Mutating a helical minibinder against a Brevibacterium N-acetyltransferase

Target, an N-acetyltransferase from Brevibacterium (possibly one domain of it): MRPGAILPFVRCRSPEPRDRRRREPAPMNSPHDGVDIARLPPQEVVEASHELNDVQRHAFAVEAALIGDYRIPQLGESAELLIAKSLTWHVAWTKTAIVAAIAYSDIGSSLEVDRLFVAPSWHRRGLARRLILSLGSGPIDVSTGRENQPARWLYESLGFSHLDDTEALPSLWLSRYQRQGRPPVPTLHR

Starting design, a 63-residue minibinder: NIEQLEENFNLFGEVFAMLIKDDGKEKEFKKLKEAFNKAKSEKEAEKVLKELIQFLKELLKSQ

The two are predicted to dock like this:
């Protein structure tokens, strides 16, 4: 079962364009909102595993409330199990904390999103949208609880198509979504 | 078991605190917390936990 844990994009104020003279140490690229997004190397995922798990648990508690069912595996997942899946992670962080993350694997034909979560106090600021966009323009597969209307609206707003619904547990349905990759590069101007 | 129920209640309580900036609903949460603390069985404690989850669901829908 692969629940998604995302609240809807409320219109968010875009970060100002990055000032390009930054140096020492690599500061956040969007200083006016204080949140930067980066891929986290595997060693750093291990080091951050407890912080990631804490953010995940709170975010999936919101999804559990939205669907009315707390049988979501991520609510009980340990930090050790979280890193055992060897996923690729992009995180959104402030100067002091990770506030959102997306984890995925490359299955050849697409990226398969395993989880996407935003700390509840950081919902409605466009972080889930920014994390999805950070995966690039290729094909993406993702699932979320059928009752998680905010996540469904988010995926639809980003060009994902609803494929079908599957019953992951008795009376617990997931909606599957797919974004097709972008078309090949447009014809050259000569 | 009761330890898992308490951990879950605390988790959903933390989510409530994160979602409510101006806390017109704090009185309702306090009643749920008192009821959870007074529960005399795992079944009664789980009932209160489910009430908290339903309360959060309603808050999320109203936002």
């Amino acid at each position: 079962m692969r629940p998604g844990a995302i609240l809807p994009f409320v219109r968010c104020r875009s970060p100002e364009p990055r000032d390009r003279r930054r140096r020492e140490p690599a500061p956040m690229n969007s200083p006016h909102d204080g949140v930067d997004i980066a891929r986290l190397p595997p060693q750093e995922v291990v080091e951050a595993s407890h912080e990631l798990n804490d953010v995940q648990r709170h975010a999936f508690a919101v999804e559990a409330a939205l669907i009315g069912d707390y049988r979501i595996p991520q609510l009980g997942e340990s930090a050790e199990l979280l890193i055992a899946k060897s996923l690729t992670w992009h995180v959104a962080w402030t100067k002091t904390a990770i506030v959102a993350a997306i984890a995925y694997s490359d299955i050849g034909s697409s990226l398969e999103v395993d989880r996407l979560f935003v700390a509840p106090s950081w919902h409605r600021r466009g972080l889930a949208r920014r994390l999805i966009l950070s995966l690039g323009s290729g094909p993406i597969d993702v699932s979320t609880g059928r009752e998680n209307q905010p996540a469904r609206w988010l995926y639809e707003s980003l060009g994902f198509s609803h494929l079908d619904d599957t019953e992951a547990l008795p009376s617990l349905w997931l909606s599957r979504y797919q974004r097709q990759g972008r078309p090949p590069v447009p014809t050259l101007h000569r | 078991n009761i330890e898992q129920l308490e951990e879950n209640f605390n988790l959903f309580g933390e989510v409530f605190a994160m979602l409510i900036k101006d806390d017109g609903k704090e009185k309702e949460f306090k009643k749920l917390k008192e009821a959870f603390n007074k529960a005399k069985s795992e079944k009664e404690a789980e009932k209160v936990l489910k009430e908290l989850i339903q309360f959060l669901k309603e808050l999320l829908k109203s936002q």

The site centered on a target helix running from R57 to I67 and the following loop, G68 to Y70. Small alanines lay among the larger side chains of that helix, offering a mostly nonpolar surface. The binder met the site with its first helix, through L11, F12, E14, V15 and M18, and with its third, through E46, K50, I53, K57 and L60. All structures and changes in binding described here were computed, not measured. Each mutant was made from the working design, meaning the best one so far, and compared with it.

The first mutant carried N8Y, in the binder's first helix, where the asparagine had no consistent contact with the target. The calculation favored it, and it became the working design. The new tyrosine rested against target Y70 and L75. Its ring probably reached nonpolar surface that the short, polar asparagine had left uncovered.

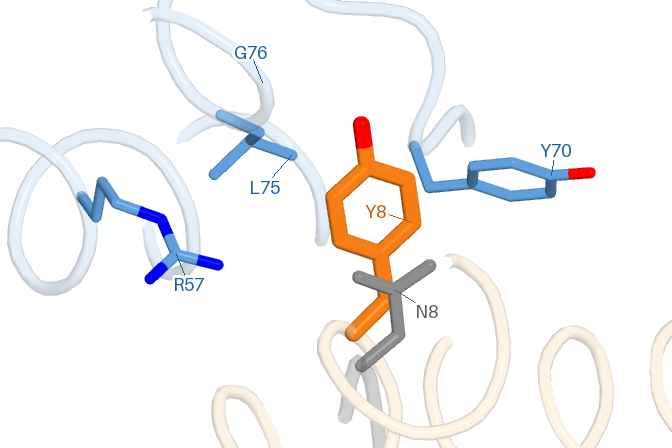
N8Y is shown with target R57, Y70, L75 and G76, with the old side chain in gray, the new one in orange and target residues in blue. These views use one predicted model apiece and draw its polar contacts as dashes; the description keeps to bonds found in a majority of the models.

The next mutant combined Q4T in the first helix with I53H in the third. Binder Q4 had no lasting contact, while I53 lay against G68 and Y70 in the target loop. This mutant was expected to be a much weaker binder and was set aside. The binder shifted on the target, the histidine met only Y70, and binder E46 stopped resting against that ring. T4 found no partner. A polar ring may have fitted poorly in place of the isoleucine, although its effect was not separated from that of Q4T.

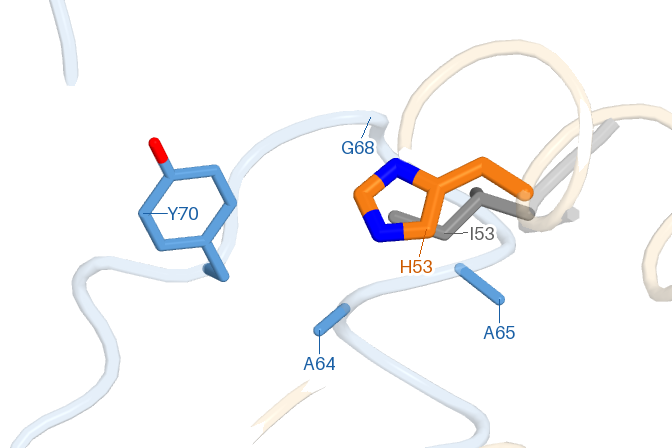
I53H is shown with target A64, A65, G68 and Y70, with the old binder laid onto the new pose.

Y8T, V15S and I53R were then made together. Binder Y8 had touched target Y70 and L75, V15 had touched H58 and V62, and I53 had touched G68 and Y70. The calculation strongly disfavored the combination, which was dropped. The mutant could not be placed reliably on the target, so its contacts were unknown. Turning three largely nonpolar interface residues polar or charged plausibly removed too much of the surface that held the proteins together.

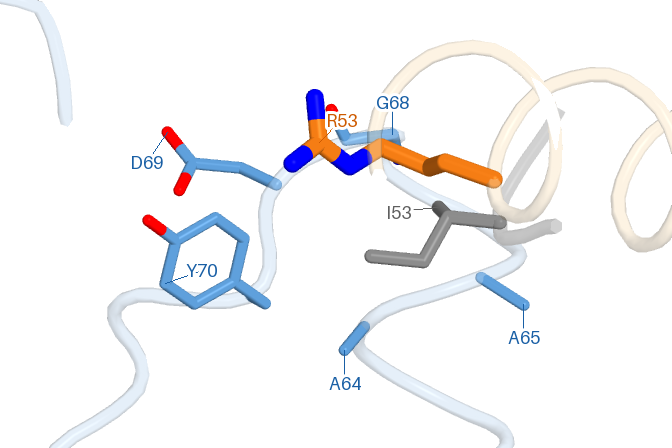
I53R is shown with target A64, A65, G68, D69 and Y70, with the mutant laid onto the earlier design's pose.

L56V and L60G changed the end of the binder's third helix, where L56 had grazed target A65 and L60 had leaned on target L66. Much weaker binding was predicted, and both leucines stayed. V56 sat against A65, but G60 only brushed target V62 and L66. Binder Y8 also lost target L75, and binder I53 lost G68. Glycine has no side chain to bury and tends to loosen helices, which made L60G the likelier cause.

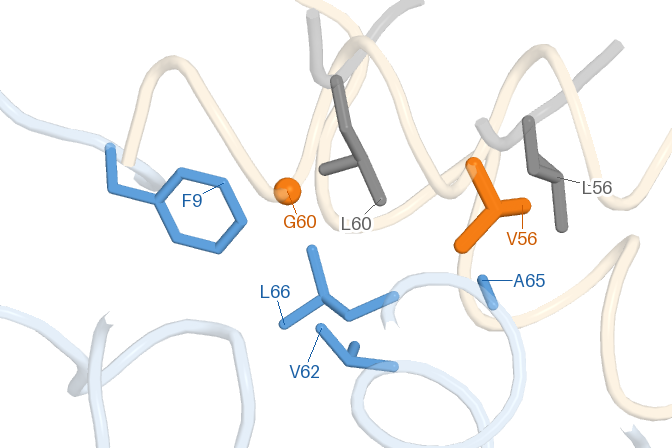
L60G and L56V are shown with target F9, V62, A65 and L66.

Another mutant brought together I2R, L5F and I53V. Binder I2 had no regular partner, L5 had only skimmed target Y70, and I53 had lain against G68 and Y70. It was expected to be a stronger binder, and all three mutations entered the working design. F5 now lay against Y70, V53 met target G68 and D69, and R2 remained unengaged. Elsewhere, binder Y8 reached target G76, and binder K57 gained contact with target I67 and a salt bridge to E147, while binder M18 left H58. The phenylalanine may have covered Y70 better while the smaller valine let the third helix settle against the loop, but no one mutation could be credited.

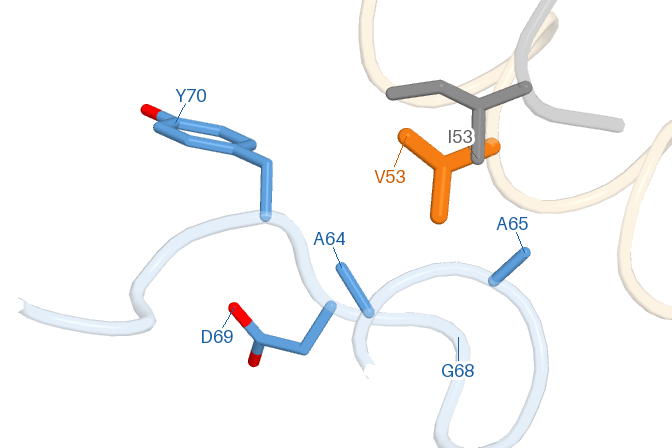
I53V is shown with target A64, A65, G68, D69 and Y70.

Y8R and L11W altered neighboring turns of the first helix. Binder Y8 had contacted target Y70, L75 and G76, and L11 had contacted target R57, H58 and A61. The pair was heavily disfavored by the calculation and was not kept. R8 still touched Y70 and hydrogen-bonded to the target backbone at Y70 and I72. W11 kept R57 but exchanged H58 and A61 for L75 and G76. Binder F12 and M18 picked up target L75 and H58, respectively, while binder K57 lost I67. The new hydrogen bonds may not have repaid the cost of drawing a charge out of water, or the tryptophan may have been too large for the leucine's place.

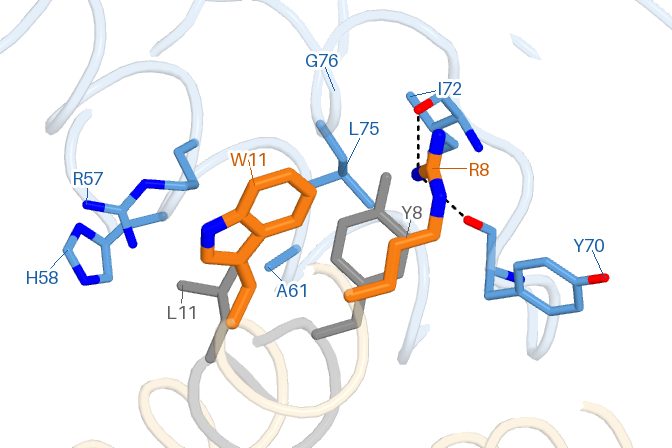
Y8R and L11W are shown with target R57, H58, A61, Y70, I72, L75 and G76.

D23A, in the first helix, and F29Y, in the second, replaced binder residues that had no persistent contact with the target. The calculation favored this mutant, which became the working design. Neither new side chain engaged the target, yet the interface rearranged. Binder F16 gained target A61 and V62, and binder V15 traded V62 for H58, while binder M18 and L56 lost target P120 and A65, respectively. The contacts did not directly explain the gain. Alanine suits a helix better than aspartate, so an effect on the binder's own fold was one possibility.

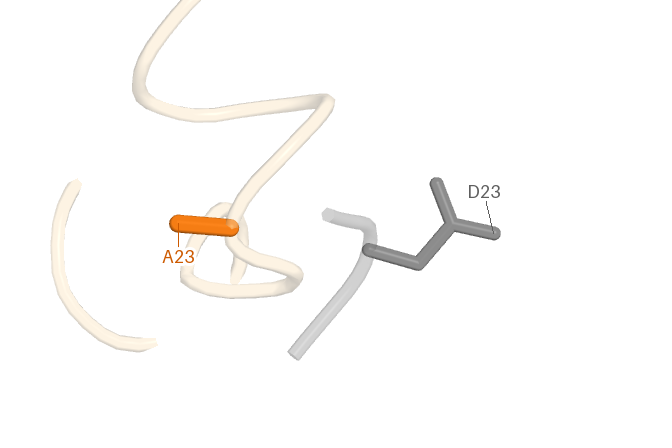
D23A is shown with the old binder laid onto the new pose and no target residue near enough to draw.

F16Y added a hydroxyl to a ring in the binder's first helix that had lain over target A61, V62 and A65. The mutant was expected to be a weaker binder, so phenylalanine was retained. The tyrosine kept V62 and A65 and hydrogen-bonded to the backbone of V62, but it lost A61. Making room for the hydroxyl probably pulled the ring from its nonpolar seat. A new hydrogen bond often gains little, because both partners must give up bonds to water.

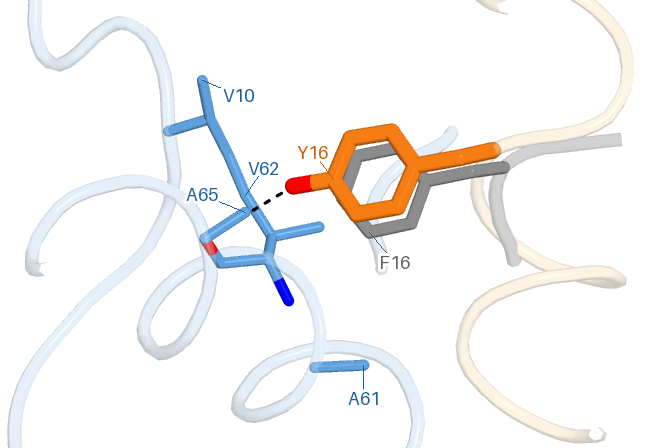
F16Y is shown with target V10, A61, V62 and A65.

F12Y and K57Y placed a tyrosine in each contacting helix. Binder F12 had nestled among target A61, A64 and Y70, while binder K57 had touched I67 and G68 and formed the salt bridge to E147. The calculation strongly disfavored them, and neither was carried forward. Y12 kept the old partners and added target L75, whereas Y57 met target A65, L66 and G68 with no salt bridge. Binder V53 gained Y70, but binder Q54 lost its hydrogen bond to the G68 backbone. A hydroxyl in nonpolar surroundings at position 12, a bulky ring beside the loop at 57, or both could have been responsible.

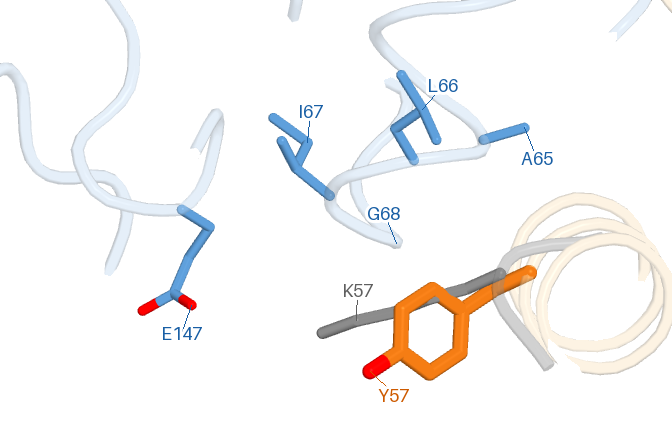
K57Y is shown with target A65, L66, I67, G68 and E147.

E14H and F16R came next, both in the first helix. Binder E14 had hydrogen-bonded to target H58, and F16 had covered A61, V62 and A65. This mutant was expected to be a far weaker binder and was discarded. No trustworthy arrangement of the complex emerged. A charged arginine would be poorly matched to that nonpolar patch, in line with F16Y, although removing the glutamate may also have mattered.

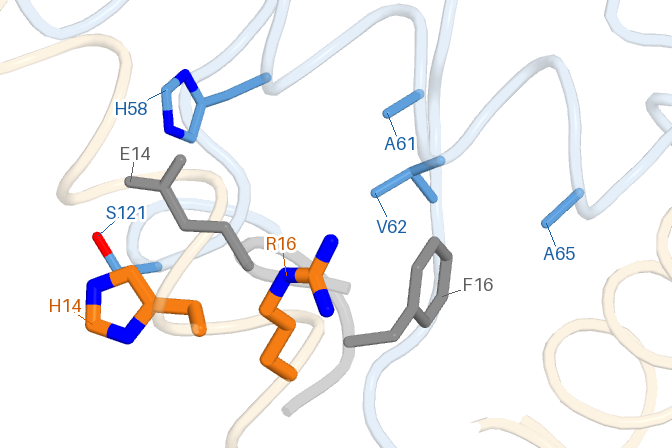
F16R and E14H are shown with target H58, A61, V62, A65 and S121, with the mutant laid onto the earlier design's pose.

F5Y, L49V and K57N were tried as a group. Binder F5 and L49, from the first and third helices, had both touched target Y70, and K57 had engaged target I67, G68 and E147. Predicted binding was essentially unchanged, and the working design stayed as it was. Y5 and V49 both kept contact with Y70, and Y5 added a hydrogen bond to it. N57 touched G68 and hydrogen-bonded to the target backbone at A65 and L66, while binder Y8 lost a hydrogen bond to the G76 backbone. The salt bridge thus appeared replaceable, at least when new hydrogen bonds could offset its loss.

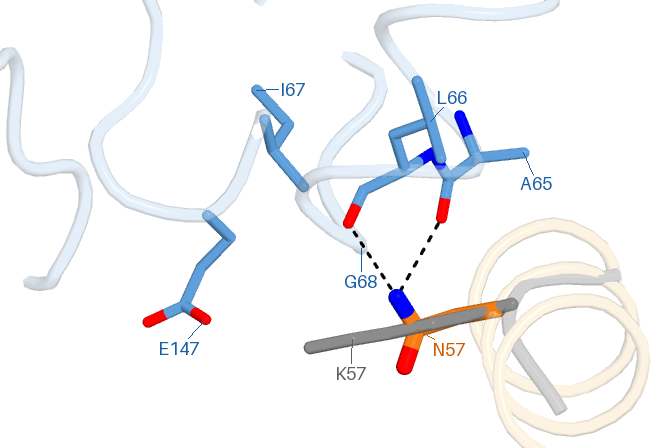
K57N is shown with target A65, L66, I67, G68 and E147.

The same binder positions were then changed by F5Y, L49W and K57Y, again starting with F5 and L49 on target Y70 and with K57 on I67, G68 and E147. Here the calculation pointed to a much weaker binder, which was not adopted. W49 touched Y70 and binder K50 hydrogen-bonded to it, but binder Y5, Y8 and F12 no longer held that ring, and V15 lost target A61. Y57 spread across target A65 to G68. The tryptophan may have crowded its neighbors off Y70, though K57Y had also appeared in an earlier strongly disfavored mutant.

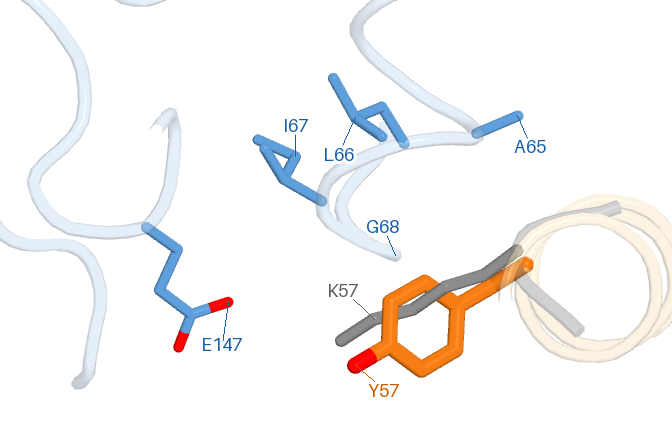
K57Y is shown beside target A65, L66, I67, G68 and E147.

F12W and E46M changed two other binder residues around target Y70. F12 had contacted it along with A61 and A64, and E46 had both leaned on it and hydrogen-bonded to it. The mutant was disfavored by a wide margin in the calculation and was left behind. W12 kept the same partners and added a hydrogen bond to the A61 backbone, but binder V15 and F16 both lost A61. M46 touched Y70 without a hydrogen bond. The larger ring may have propped the first helix away from the target, and the lost polar contact could have added to the cost.

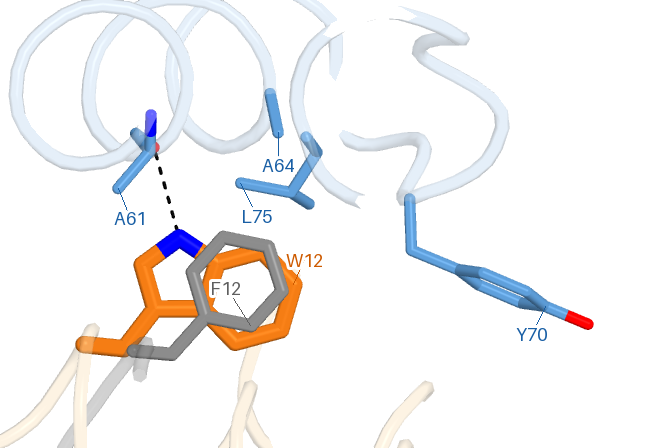
F12W is shown with target A61, A64, Y70 and L75.

V15A, made alone, shortened a binder side chain that had sat against target H58 and A61. Weaker binding was expected, and the valine was kept. The alanine made only glancing contact with target V10, H58 and A61. Binder F16 also lost A61, and Y8 lost its hydrogen bond to target G76. The valine's methyl groups apparently filled a gap and helped to seat nearby residues.

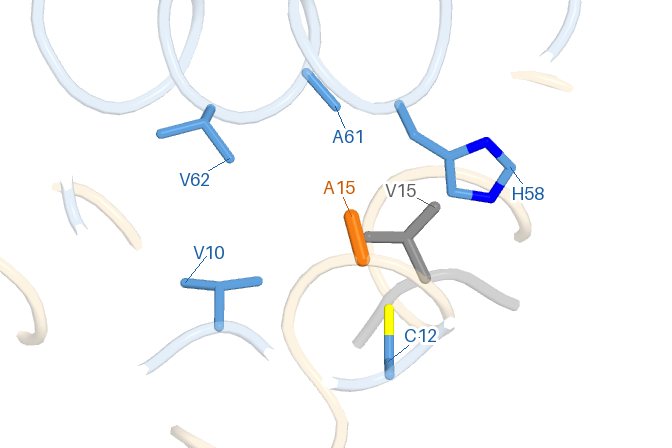
V15A is shown with target V10, C12, H58, A61 and V62.

V15A was also combined with Q4I and F12I. Binder Q4 had lightly touched target G76, F12 had met A61, A64 and Y70, and V15 had met H58 and A61. The calculation strongly disfavored this mutant, leaving the working design in place. I4 had no stable contact, I12 retained only A61, and A15 just grazed H58 and A61. Binder Y8 and F16 suffered the same losses as with V15A alone. The larger penalty most likely came from removing the ring that spanned the target helix and loop, although Q4I was not tested separately.

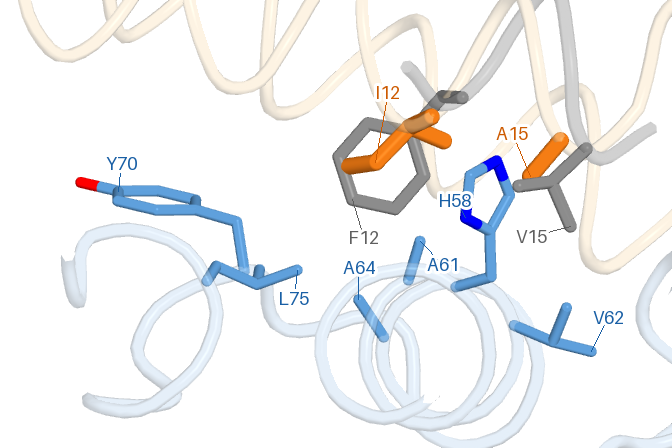
F12I and V15A are shown with target H58, A61, V62, A64, Y70 and L75.

E7D, Y8G and F12P all fell in the binder's first helix. E7 had brushed target R57, Y8 had contacted Y70, L75 and G76 with a hydrogen bond to the G76 backbone, and F12 had met A61, A64 and Y70. The mutant was expected to be a much weaker binder and was rejected. Its position on the target could not be predicted with confidence. Two aromatic rings were gone, and glycine and proline both destabilize helices, so the fold may have suffered along with the interface.

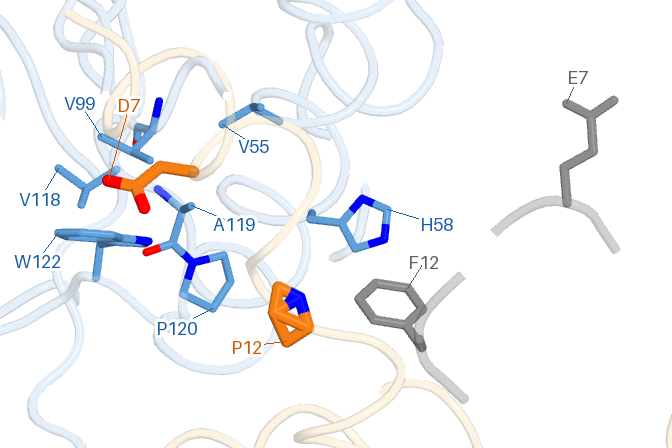
F12P and E7D are shown with target V55, H58, V99, V118, A119, P120 and W122, with the mutant laid onto the earlier design's pose.

The best design overall carried I2R, L5F, N8Y, D23A, F29Y and I53V. It was expected to be a much stronger binder than the starting design, and its interface was predicted with confidence.

Final design: NREQFEEYFNLFGEVFAMLIKDAGKEKEYKKLKEAFNKAKSEKEAEKVLKELVQFLKELLKSQ

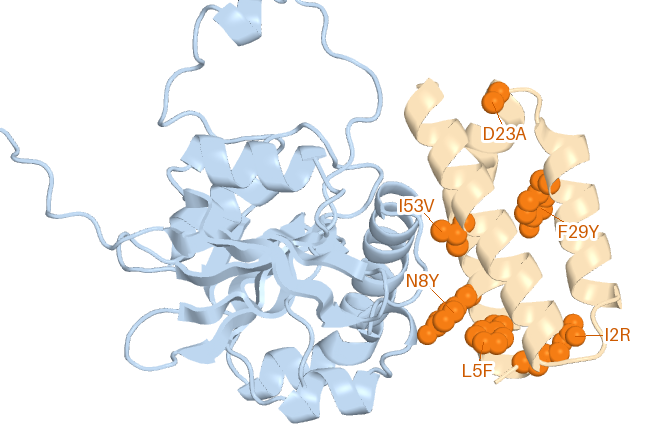
The whole final complex is shown with the target in pale blue, the binder in pale orange and the side chains that differ from the start as orange spheres.

Against this target, the predictions favored a closely fitted nonpolar face on the helix from R57 to L66. Binder L11, F12, V15 and F16 supplied most of it, with L60 covering target A65 and L66. Single mutations gave the clearest preferences: tyrosine over asparagine at binder position 8, valine over alanine at 15, and phenylalanine over tyrosine at 16. The favored design also surrounded target Y70 with the rings of binder F5, Y8 and F12, joined by L49, K50 and a hydrogen bond from E46.

Along the target loop, the predictions favored a design with a compact nonpolar valine at binder position 53 and polar side chains nearby. Binder Q54 bonded to the target G68 backbone and K57 paired with target E147, although asparagine at 57 was tolerated in one combination. Across the site, binder E14 bonded to target H58. The changes to avoid, judged mostly from combined mutations, were polar or charged replacements on the nonpolar face, bulkier rings at binder positions 11, 12, 49 and 57, smaller side chains at 8, 12, 15 and 60, and glycine or proline within the contacting helices.